The target is the bacterial ethyl tert-butyl ether degradation protein EthD.

Target sequence: MVKIVFCLRRNPAMSTEEFQDYWRNRHASLVAERAASLGILRYVQSHRLQTAAFDYMADERGCHVPPYDGVAELWFGSEKVLTRTKAPPEAALEATRDLIADEARFIDLQNSPIFVAVEHEIL

Starting nanobody sequence: DVQLQESGGGLVQAGGSLRLSCAASGSDLTEFTAGWWRQAPGKEREFVARIDRFGVITLADSVKGRFTISIDSAENTLALQMNRLKPEDTAVYYCFAGMLFIYWGQGTQVTVSS

Co-folded model of the target and the binder:
């Protein structure tokens, strides 16, 4: 099992509240509707809490990179689902285009890392 | 179904040139990120070059100034022009295309003799 990890910085034209609302209530529906055709087994959104109460964790470690506004995680059955010798059906390509286009509405794409990961369960 | 078919590999002397082609059927390559990776014997697969759907080109440092990548939209083919080839460029070259999913060709052998 592998996952896509998308580390989001909000579109600077949006407030944090607008970003969180769009992501959870608009974009999430688009992903859910397309999940089966794309082979997405699980989709989780982690929204950064809007509080200074935990800022000390970064200060104590010397973490200087500004935190992301959230993290999206999408699980797939194996790396082979993402790597193929034949293209997916047109419906899956269209679903991918739709999601990429919608991401540009609320995500600062130039400053938002995305990568594929494997999990190692420690606890 | 779309498949990727590489051609143009072969044996060439150091300092020479080769042009690799990758023909796609079914889907328009200009809608994908498309490019080339290579794998030398006993080594991990190494990035060579890509062109994204906006036309932005990225080249590996080891090939900058020597290799160029292009798409012929009319023929739906991806090309890699390889100039001033070195023995270190010897590898199997794989074309790829991707959006969410990535698709690989079967590879074509390039051998550069000293």
């Amino acid at each position: 099992m592998v996952k896509i990890v998308f580390c989001l910085r909000r579109n600077p034209a949006m407030s944090t509240e607008e970003f969180q609302d769009y992501w959870r209530n608009r974009h999430a529906s688009l992903v859910a509707e397309r999940a089966a055709s794309l082979g997405i087994l699980r989709y989780v959104q982690s929204h950064r809490l809007q509080t200074a109460a935990f800022d000390y964790m970064a200060d104590e470690r010397g973490c200087h990179v500004p935190p992301y506004d959230g993290v999206a995680e999408l699980w797939f059955g194996s790396e082979k689902v993402l790597t193929r010798t034949k293209a997916p059906p047109e419906a899956a390509l269209e679903a991918t285009r739709d999601l990429i286009a919608d991401e540009a509405r609320f995500i600062d794409l130039q400053n938002s890392p995305i990568f594929v990961a494997v999990e190692h369960e420690i606890l | 179904d779309v498949q990727l078919q590489e051609s143009g590999g072969g044996l060439v002397q150091a300092g020479g040139s080769l042009r690799l082609s990758c023909a796609a059927s079914g889907s328009d390559l200009t809608e994908f990120t498309a490019g080339w990776w290579r794998q030398a014997p006993g080594k991990e697969r190494e990035f060579v070059a890509r062109i994204d759907r906006f036309g932005v080109i990225t080249l590996a440092d080891s090939v900058k100034g020597r290799f160029t990548i292009s798409i012929d939209s009319a023929e739906n083919t991806l090309a890699l022009q390889m100039n001033r080839l070195k023995p270190e460029d010897t590898a199997v070259y794989y074309c790829f295309a991707g959006m969410l999913f990535i698709y690989w060709g079967q590879g074509t052998q390039v051998t550069v003799s000293s």

All structures and binding effects described here are predicted by computation, and none has been measured.

## Mutant 1: position 103

The binder receives glutamine in place of Tyr103, in its CDR3 loop. The starting design has no reliably modelled pose, so the contacts of Tyr103 are unknown. The predicted effect of the substitution is to weaken binding. The mutant cannot be placed reliably either, and the starting design remains the current lead.

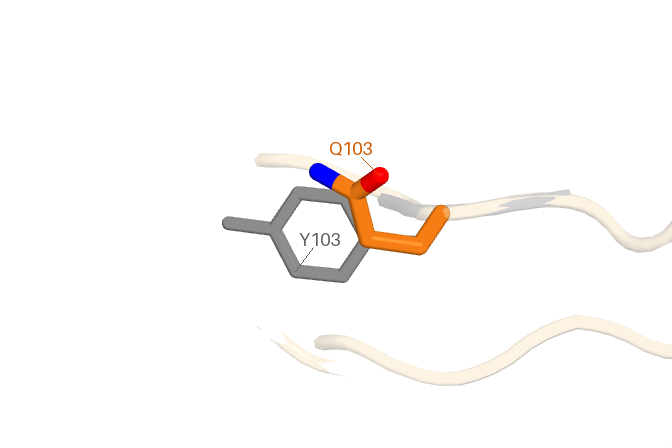
Glutamine (orange) is shown in place of binder Tyr103 (gray), with no target residue (blue in close-ups) near enough to draw. The close-ups each come from a single predicted structure, whose polar contacts are dashed; the discussion ignores those that don't recur across predictions.

## Mutant 2: position 103

This mutant has lysine in place of the same binder residue, Tyr103. According to the structural model, the substitution decreases binding. The pose remains uncertain, so losing the ring cannot be distinguished from adding a charge as the cause.

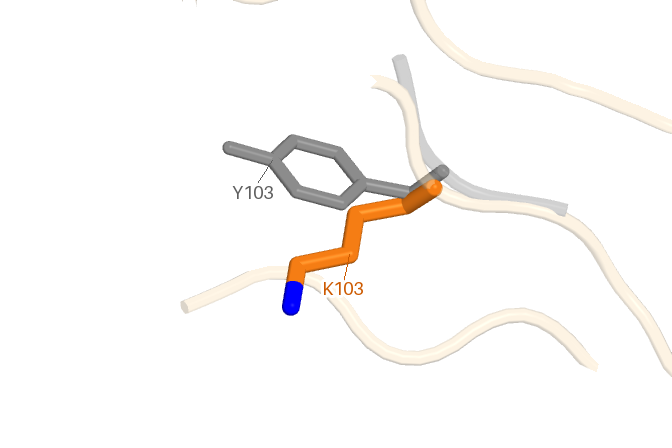
Lysine replaces binder Tyr103, with no target residue close enough to show.

## Mutant 3: position 32

In CDR1, the binder takes isoleucine in place of Phe32, whose partners are also undetermined. The model suggests that this hinders recognition of the target. No dependable contacts are available to explain the result, and Phe32 is kept.

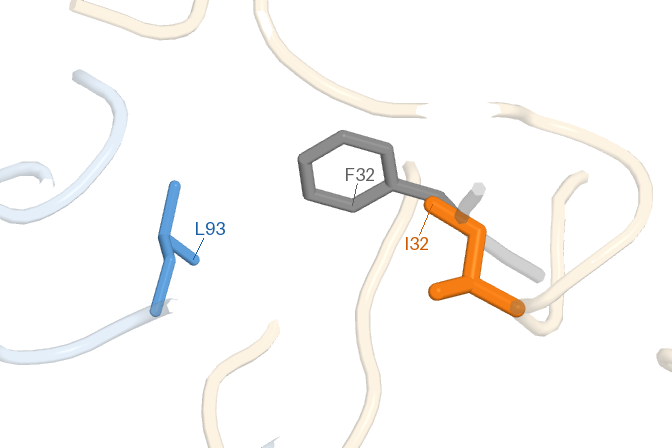
Isoleucine replaces binder Phe32, shown with target Leu93.

## Mutant 4: positions 101 and 103

The binder carries tryptophan in place of Phe101 and valine in place of Tyr103, neither of which has established contacts. The pair appears detrimental to predicted binding. With the pose unresolved, the loss cannot be assigned to the larger ring at 101 or the smaller side chain at 103.

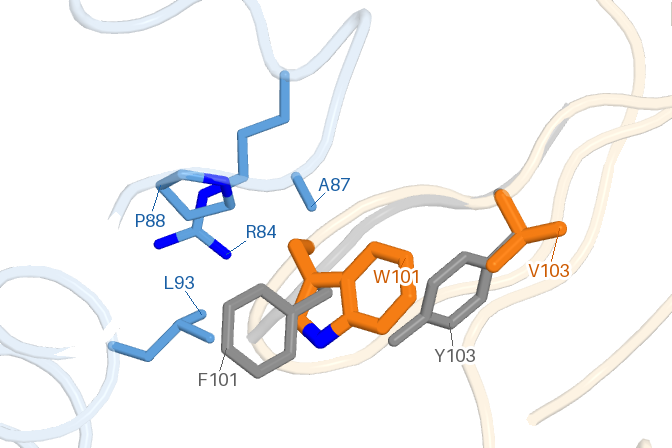
Tryptophan and valine replace binder Phe101 and Tyr103, near target Arg84, Ala87, Pro88 and Leu93.

## Mutant 5: positions 100 and 101

Threonine in place of Leu100 and tyrosine in place of Phe101 add hydroxyl groups at binder positions whose partners are still unknown. Relative to the current lead, the pair weakens the modelled association. Reduced hydrophobicity may contribute, but there is no trustworthy pose to confirm this.

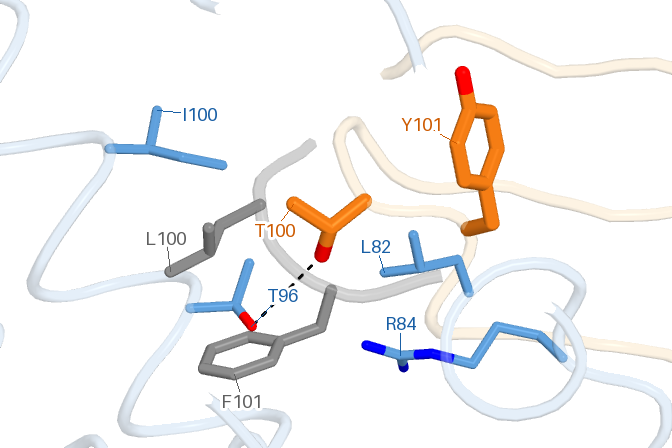
Threonine and tyrosine replace binder Leu100 and Phe101, near target Leu82, Arg84, Thr96 and Ile100.

## Mutant 6: positions 31 and 103

This binder has tryptophan in place of Glu31 and aspartate in place of Tyr103, both without assignable contacts. The net prediction is poorer binding. The placement again stays uncertain, leaving the result unexplained, and the starting design is still the current lead.

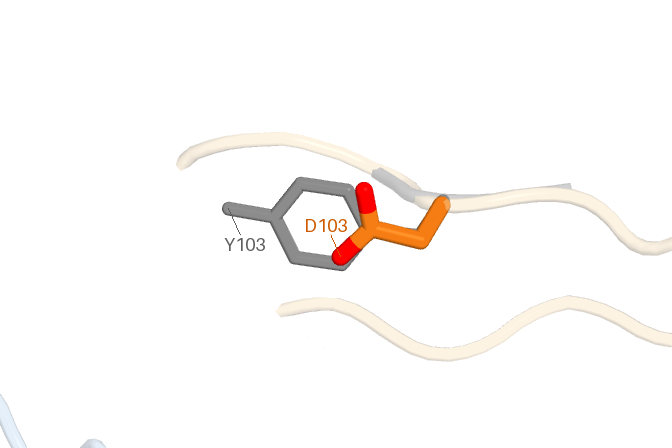
Aspartate replaces binder Tyr103, with no target residue within drawing range.

## Mutant 7: position 101

The binder takes histidine in place of Phe101, exchanging a nonpolar ring with undefined contacts for a smaller, polar one. The computed effect is to strengthen binding, and this mutant becomes the current lead.

A well-defined pose now emerges. Binder His101 forms a hydrogen bond to the backbone of target Leu38 and rests against target Leu38, Leu82, Arg84 and Pro88. Histidine probably suits this site because its flat ring can pack among nonpolar groups while a ring nitrogen engages the backbone, which phenylalanine cannot do.

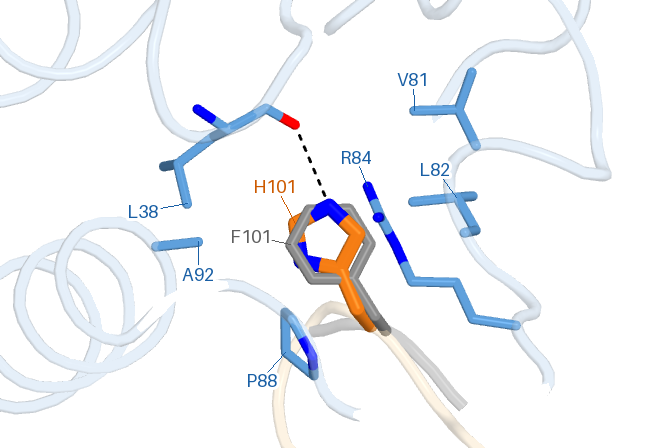
Histidine replaces binder Phe101 among target Leu38, Val81, Leu82, Arg84, Pro88 and Ala92.

## Mutant 8: positions 102 and 103

The substitutions are valine in place of Ile102 and arginine in place of Tyr103. Binder Ile102 makes backbone-to-backbone hydrogen bonds with target Leu82 and Arg84 and touches target Thr83. Binder Tyr103 lies along a target loop at Arg84, Lys86, Ala87 and Pro88.

According to the structural model, the pair greatly decreases binding, and the defined pose is lost. Arginine may be repelled by target Arg84 and Lys86, although the shorter valine could also contribute.

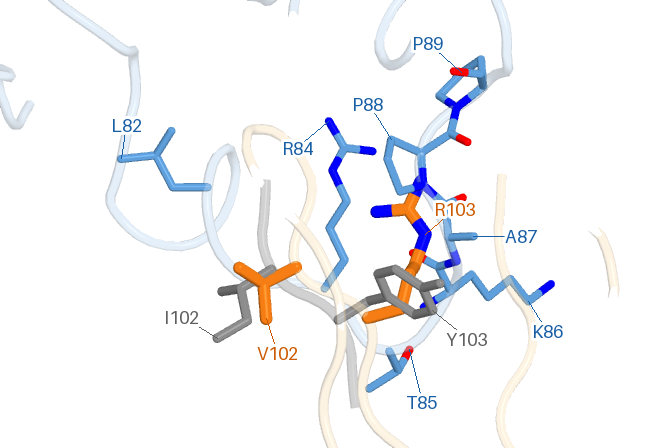
Valine and arginine replace binder Ile102 and Tyr103, beside target Leu82 and the stretch from Arg84 to Pro89.

## Mutant 9: positions 28 and 52

The binder receives alanine in place of Asp28 in CDR1 and asparagine in place of Asp52 in CDR2. Neither aspartate contacts the target consistently. The pair appears beneficial to predicted binding, and both substitutions join His101 in the current lead.

The new residues also lack stable contacts, but the interface shifts elsewhere. Binder Ser27 gains a hydrogen bond to target Arg97, and binder Trp104 bonds to the backbone of target Thr83 and touches Thr85. Binder Ile102 loses its backbone bond to target Arg84, while binder Tyr103 leaves target Arg84 and Lys86. Removing negative charge may help indirectly, but the contacts give no clear explanation.

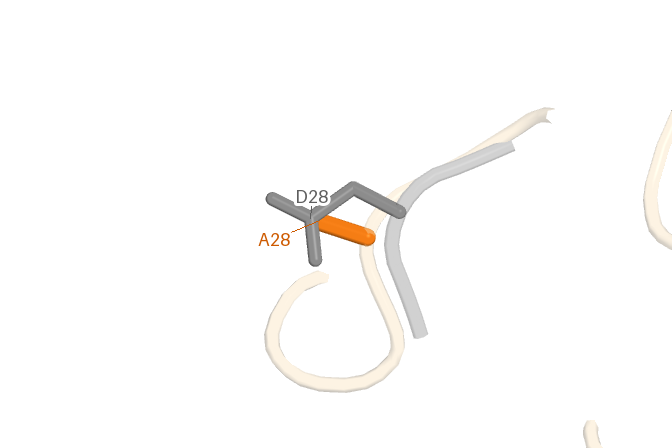
Alanine replaces binder Asp28, with no target residue near enough to appear.

## Mutant 10: positions 102 and 103

This mutant has tyrosine in place of Ile102 and isoleucine in place of Tyr103. Binder Ile102 now pairs its backbone with target Leu82 and touches Thr83, while binder Tyr103 meets target Ala87 and Pro88. The model suggests that the swap severely hinders recognition. No reliable pose remains, implying that the positions of the ring and the branched chain matter even when composition is unchanged.

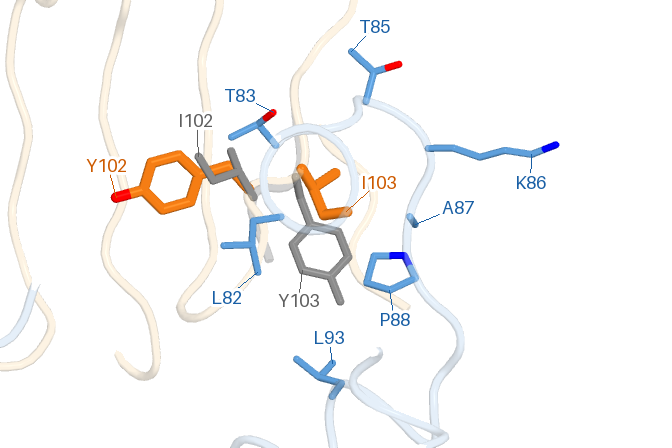
Tyrosine and isoleucine replace binder Ile102 and Tyr103, near target residues including Leu82, Thr83, Ala87 and Pro88.

## Mutant 11: positions 102 and 103

Glutamine in place of Ile102 and arginine in place of Tyr103 alter the same binder residues, which contact target Leu82, Thr83, Ala87 and Pro88. Relative to the current lead, the modelled association is far weaker, and the binder can no longer be placed with confidence. Arg103 is shared with mutant 8, which suggests that positive charge suits this basic target loop poorly, although arginine is not tested alone.

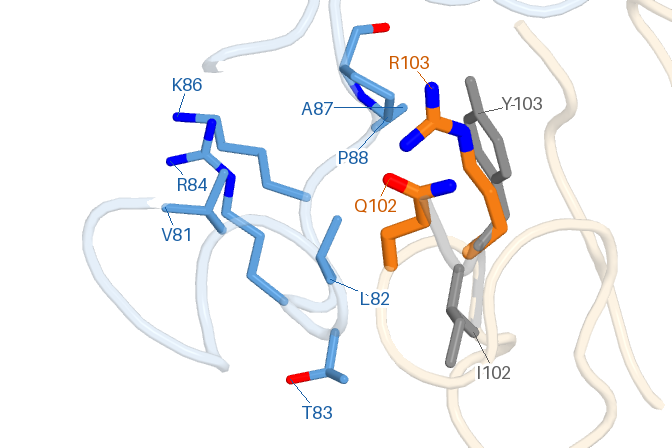
Glutamine and arginine replace binder Ile102 and Tyr103, near target residues including Leu82, Arg84, Lys86 and Pro88.

## Mutant 12: positions 100 and 103

The binder has phenylalanine in place of both Leu100 and Tyr103. The leucine sits among target Leu38, Phe76, Leu82 and Thr96, and the tyrosine against target Ala87 and Pro88. The overall prediction is poorer binding, so the current lead stands.

Binder Phe100 keeps the leucine's partners and reaches target Ile4, while binder Phe103 adds target Arg84 and Lys86. Among other shifts, binder Ile102 regains its backbone bond to target Arg84, but binder Ser27, Met99 and His101 lose target Arg97, Ile100 and Leu82, respectively. The bulkier residue at 100 may displace its neighbors, though the two substitutions are not separated here.

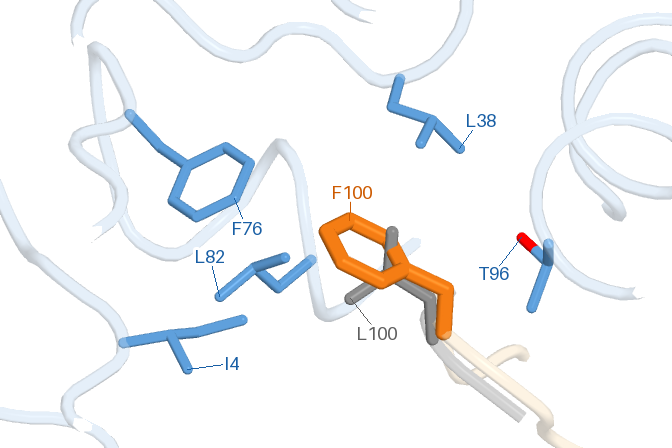
Phenylalanine replaces binder Leu100 among target Ile4, Leu38, Phe76, Leu82 and Thr96.

## Mutant 13: position 102

The only substitution is tyrosine in place of binder Ile102, which bonds to the backbone of target Leu82 and touches Thr83. Its expected effect is to weaken binding sharply, and the pose becomes uncertain. In this sequence the large ring may disturb the backbone pairing, which could also account for mutant 10.

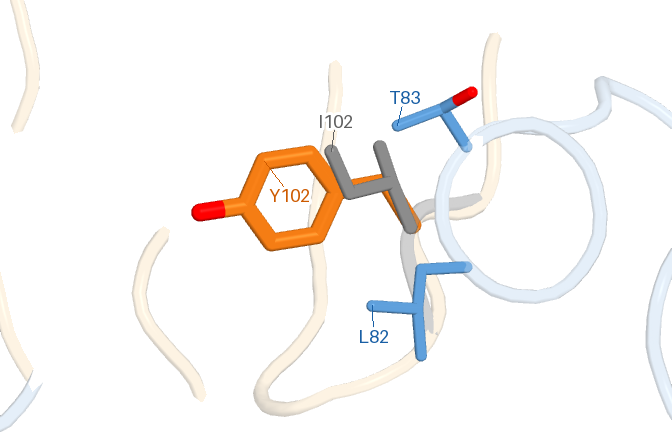
Tyrosine replaces binder Ile102 beside target Leu82 and Thr83.

## Mutant 14: position 101

The binder takes valine in place of His101, which bonds to the backbone of target Leu38 and packs against target Leu38, Leu82 and Pro88. According to the structural model, binding decreases greatly, and no dependable pose is found. Valine has neither a ring nor a side-chain hydrogen-bonding group, supporting the inference that histidine helps by combining the two.

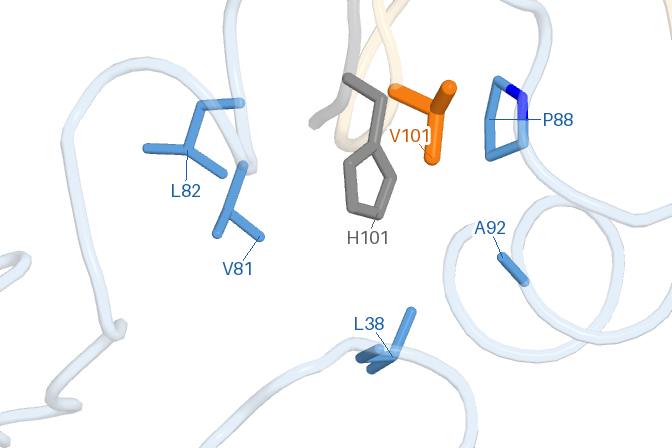
Valine replaces binder His101 among target Leu38, Val81, Leu82, Pro88 and Ala92.

## Mutant 15: positions 102 and 103

This binder has methionine in place of Ile102 and phenylalanine in place of Tyr103. The isoleucine contacts target Leu82 and Thr83, and the tyrosine target Ala87 and Pro88. The model suggests that the pair enhances recognition, and the mutant becomes the current lead.

Binder Met102 gives up packing with target Thr83 but pairs its backbone with both Leu82 and Arg84. Binder Phe103 covers target Lys86, Ala87 and Pro88, and binder His101 adds target Val81 and Arg84. Binder Trp104 exchanges its bond to target Thr83 for a backbone pairing with Arg84, while binder Ser27 releases target Arg97. Flexible, unbranched methionine may let the backbones align better, although Phe103 could share the credit.

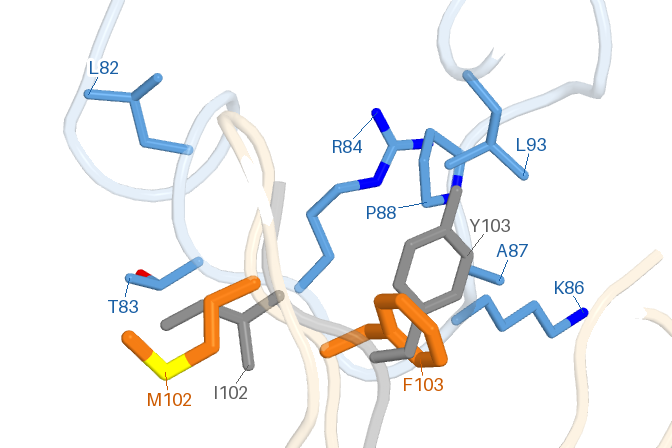
Methionine and phenylalanine replace binder Ile102 and Tyr103, near target residues including Leu82, Arg84, Lys86, Ala87 and Pro88.

## Mutant 16: positions 31 and 53

The binder receives glutamine in place of Glu31 in CDR1 and leucine in place of Arg53 in CDR2. The glutamate forms a salt bridge with target Arg97, and the arginine only grazes target Ile100. The pair appears highly detrimental to predicted binding and is not retained.

Binder Gln31 makes marginal contact with target Arg97, binder Leu53 has no consistent partner, and binder Met99 loses target Ile100. Because neutral glutamine cannot form the salt bridge, that loss is a likely cause, but a contribution from position 53 remains possible.

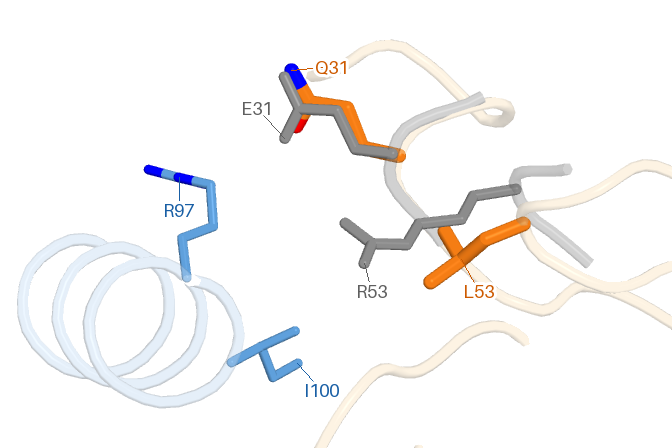
Glutamine and leucine replace binder Glu31 and Arg53, shown with target Arg97 and Ile100.

## Mutant 17: positions 98 and 102

This mutant has alanine in place of Gly98 and tyrosine in place of Met102, both in the binder's CDR3. The glycine has no stable target contact, whereas the methionine pairs its backbone with target Leu82 and Arg84. Relative to the current lead, the modelled association is essentially unaltered, and neither substitution is carried forward.

Binder Tyr102 keeps the bond to target Leu82, loses that to Arg84 and touches Thr83. Binder His101 loses target Val81 and Arg84, and binder Phe103 trades target Lys86 for Leu93. Binder Ser27 and Trp104 regain their bonds to target Arg97 and Thr83, so gains and losses may roughly cancel.

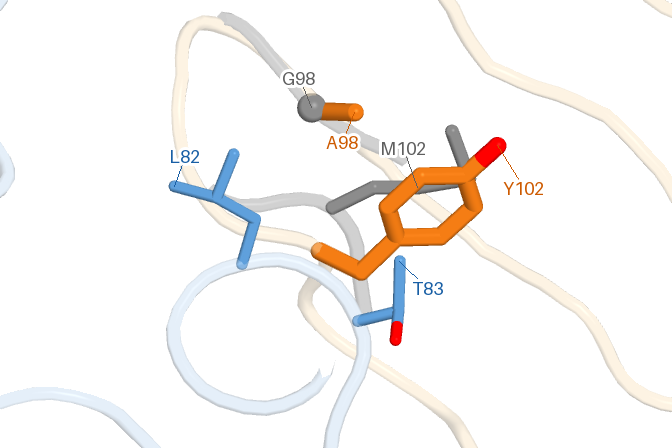
Alanine and tyrosine replace binder Gly98 and Met102, shown with target Leu82 and Thr83.

## Mutant 18: position 102

The binder takes only tyrosine in place of Met102, the backbone partner of target Leu82 and Arg84. The resulting prediction is poorer binding. Both hydrogen bonds persist, so the contacts do not explain the decline. Comparison with mutant 17 suggests that binder Ala98 offsets the cost of tyrosine.

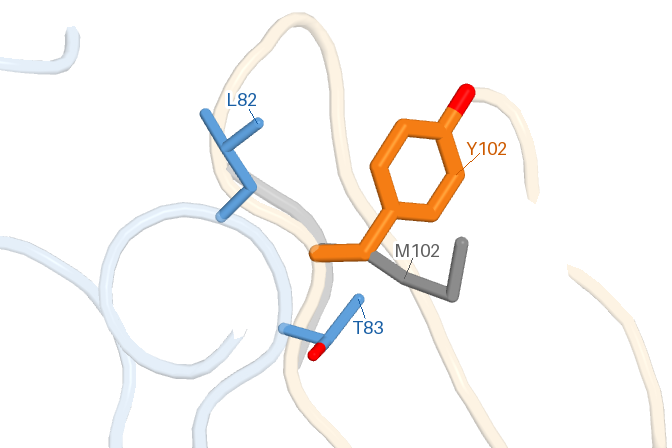
Tyrosine replaces binder Met102 beside target Leu82 and Thr83.

## Final design and target preferences

The best design is mutant 15, which carries Ala28, Asn52, His101, Met102 and Phe103. It is predicted to bind far better than the starting nanobody, and its interface is modelled with moderate confidence.

Final sequence: DVQLQESGGGLVQAGGSLRLSCAASGSALTEFTAGWWRQAPGKEREFVARINRFGVITLADSVKGRFTISIDSAENTLALQMNRLKPEDTAVYYCFAGMLHMFWGQGTQVTVSS

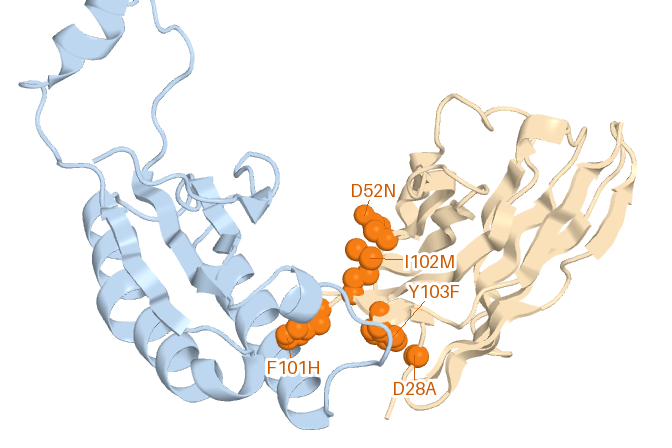
The final complex shows the target in pale blue, the binder in pale orange and the side chains that differ from the start as orange spheres.

The predictions favor an interface carried by binder residues 99 to 104. Hydrophobic Met99 lies against the target helix at Leu93, Thr96, Arg97 and Ile100, and Leu100 fits among target Leu38, Phe76, Leu82 and Thr96. The clearest preference is for histidine at binder position 101, where it both packs and bonds to the backbone of target Leu38.

Along the target segment from Leu82 to Pro88, the favored combination is a flexible methionine at binder position 102 and a nonpolar aromatic ring at 103, with framework Trp104 extending the backbone pairing. In the binder's CDR1, the predictions support an acidic residue at 31 opposite target Arg97 and phenylalanine at 32 against target Leu93. Neutral residues at binder positions 28 and 52 are favored as a pair.

In the binder, the predictions disfavor valine or phenylalanine at 101, isoleucine at 32, tyrosine at 102 without Ala98, and the joint replacement of Glu31 and Arg53. Every mutant with a nonaromatic residue at 103 or a replacement for Leu100 also fares worse, although most of these carry a second substitution.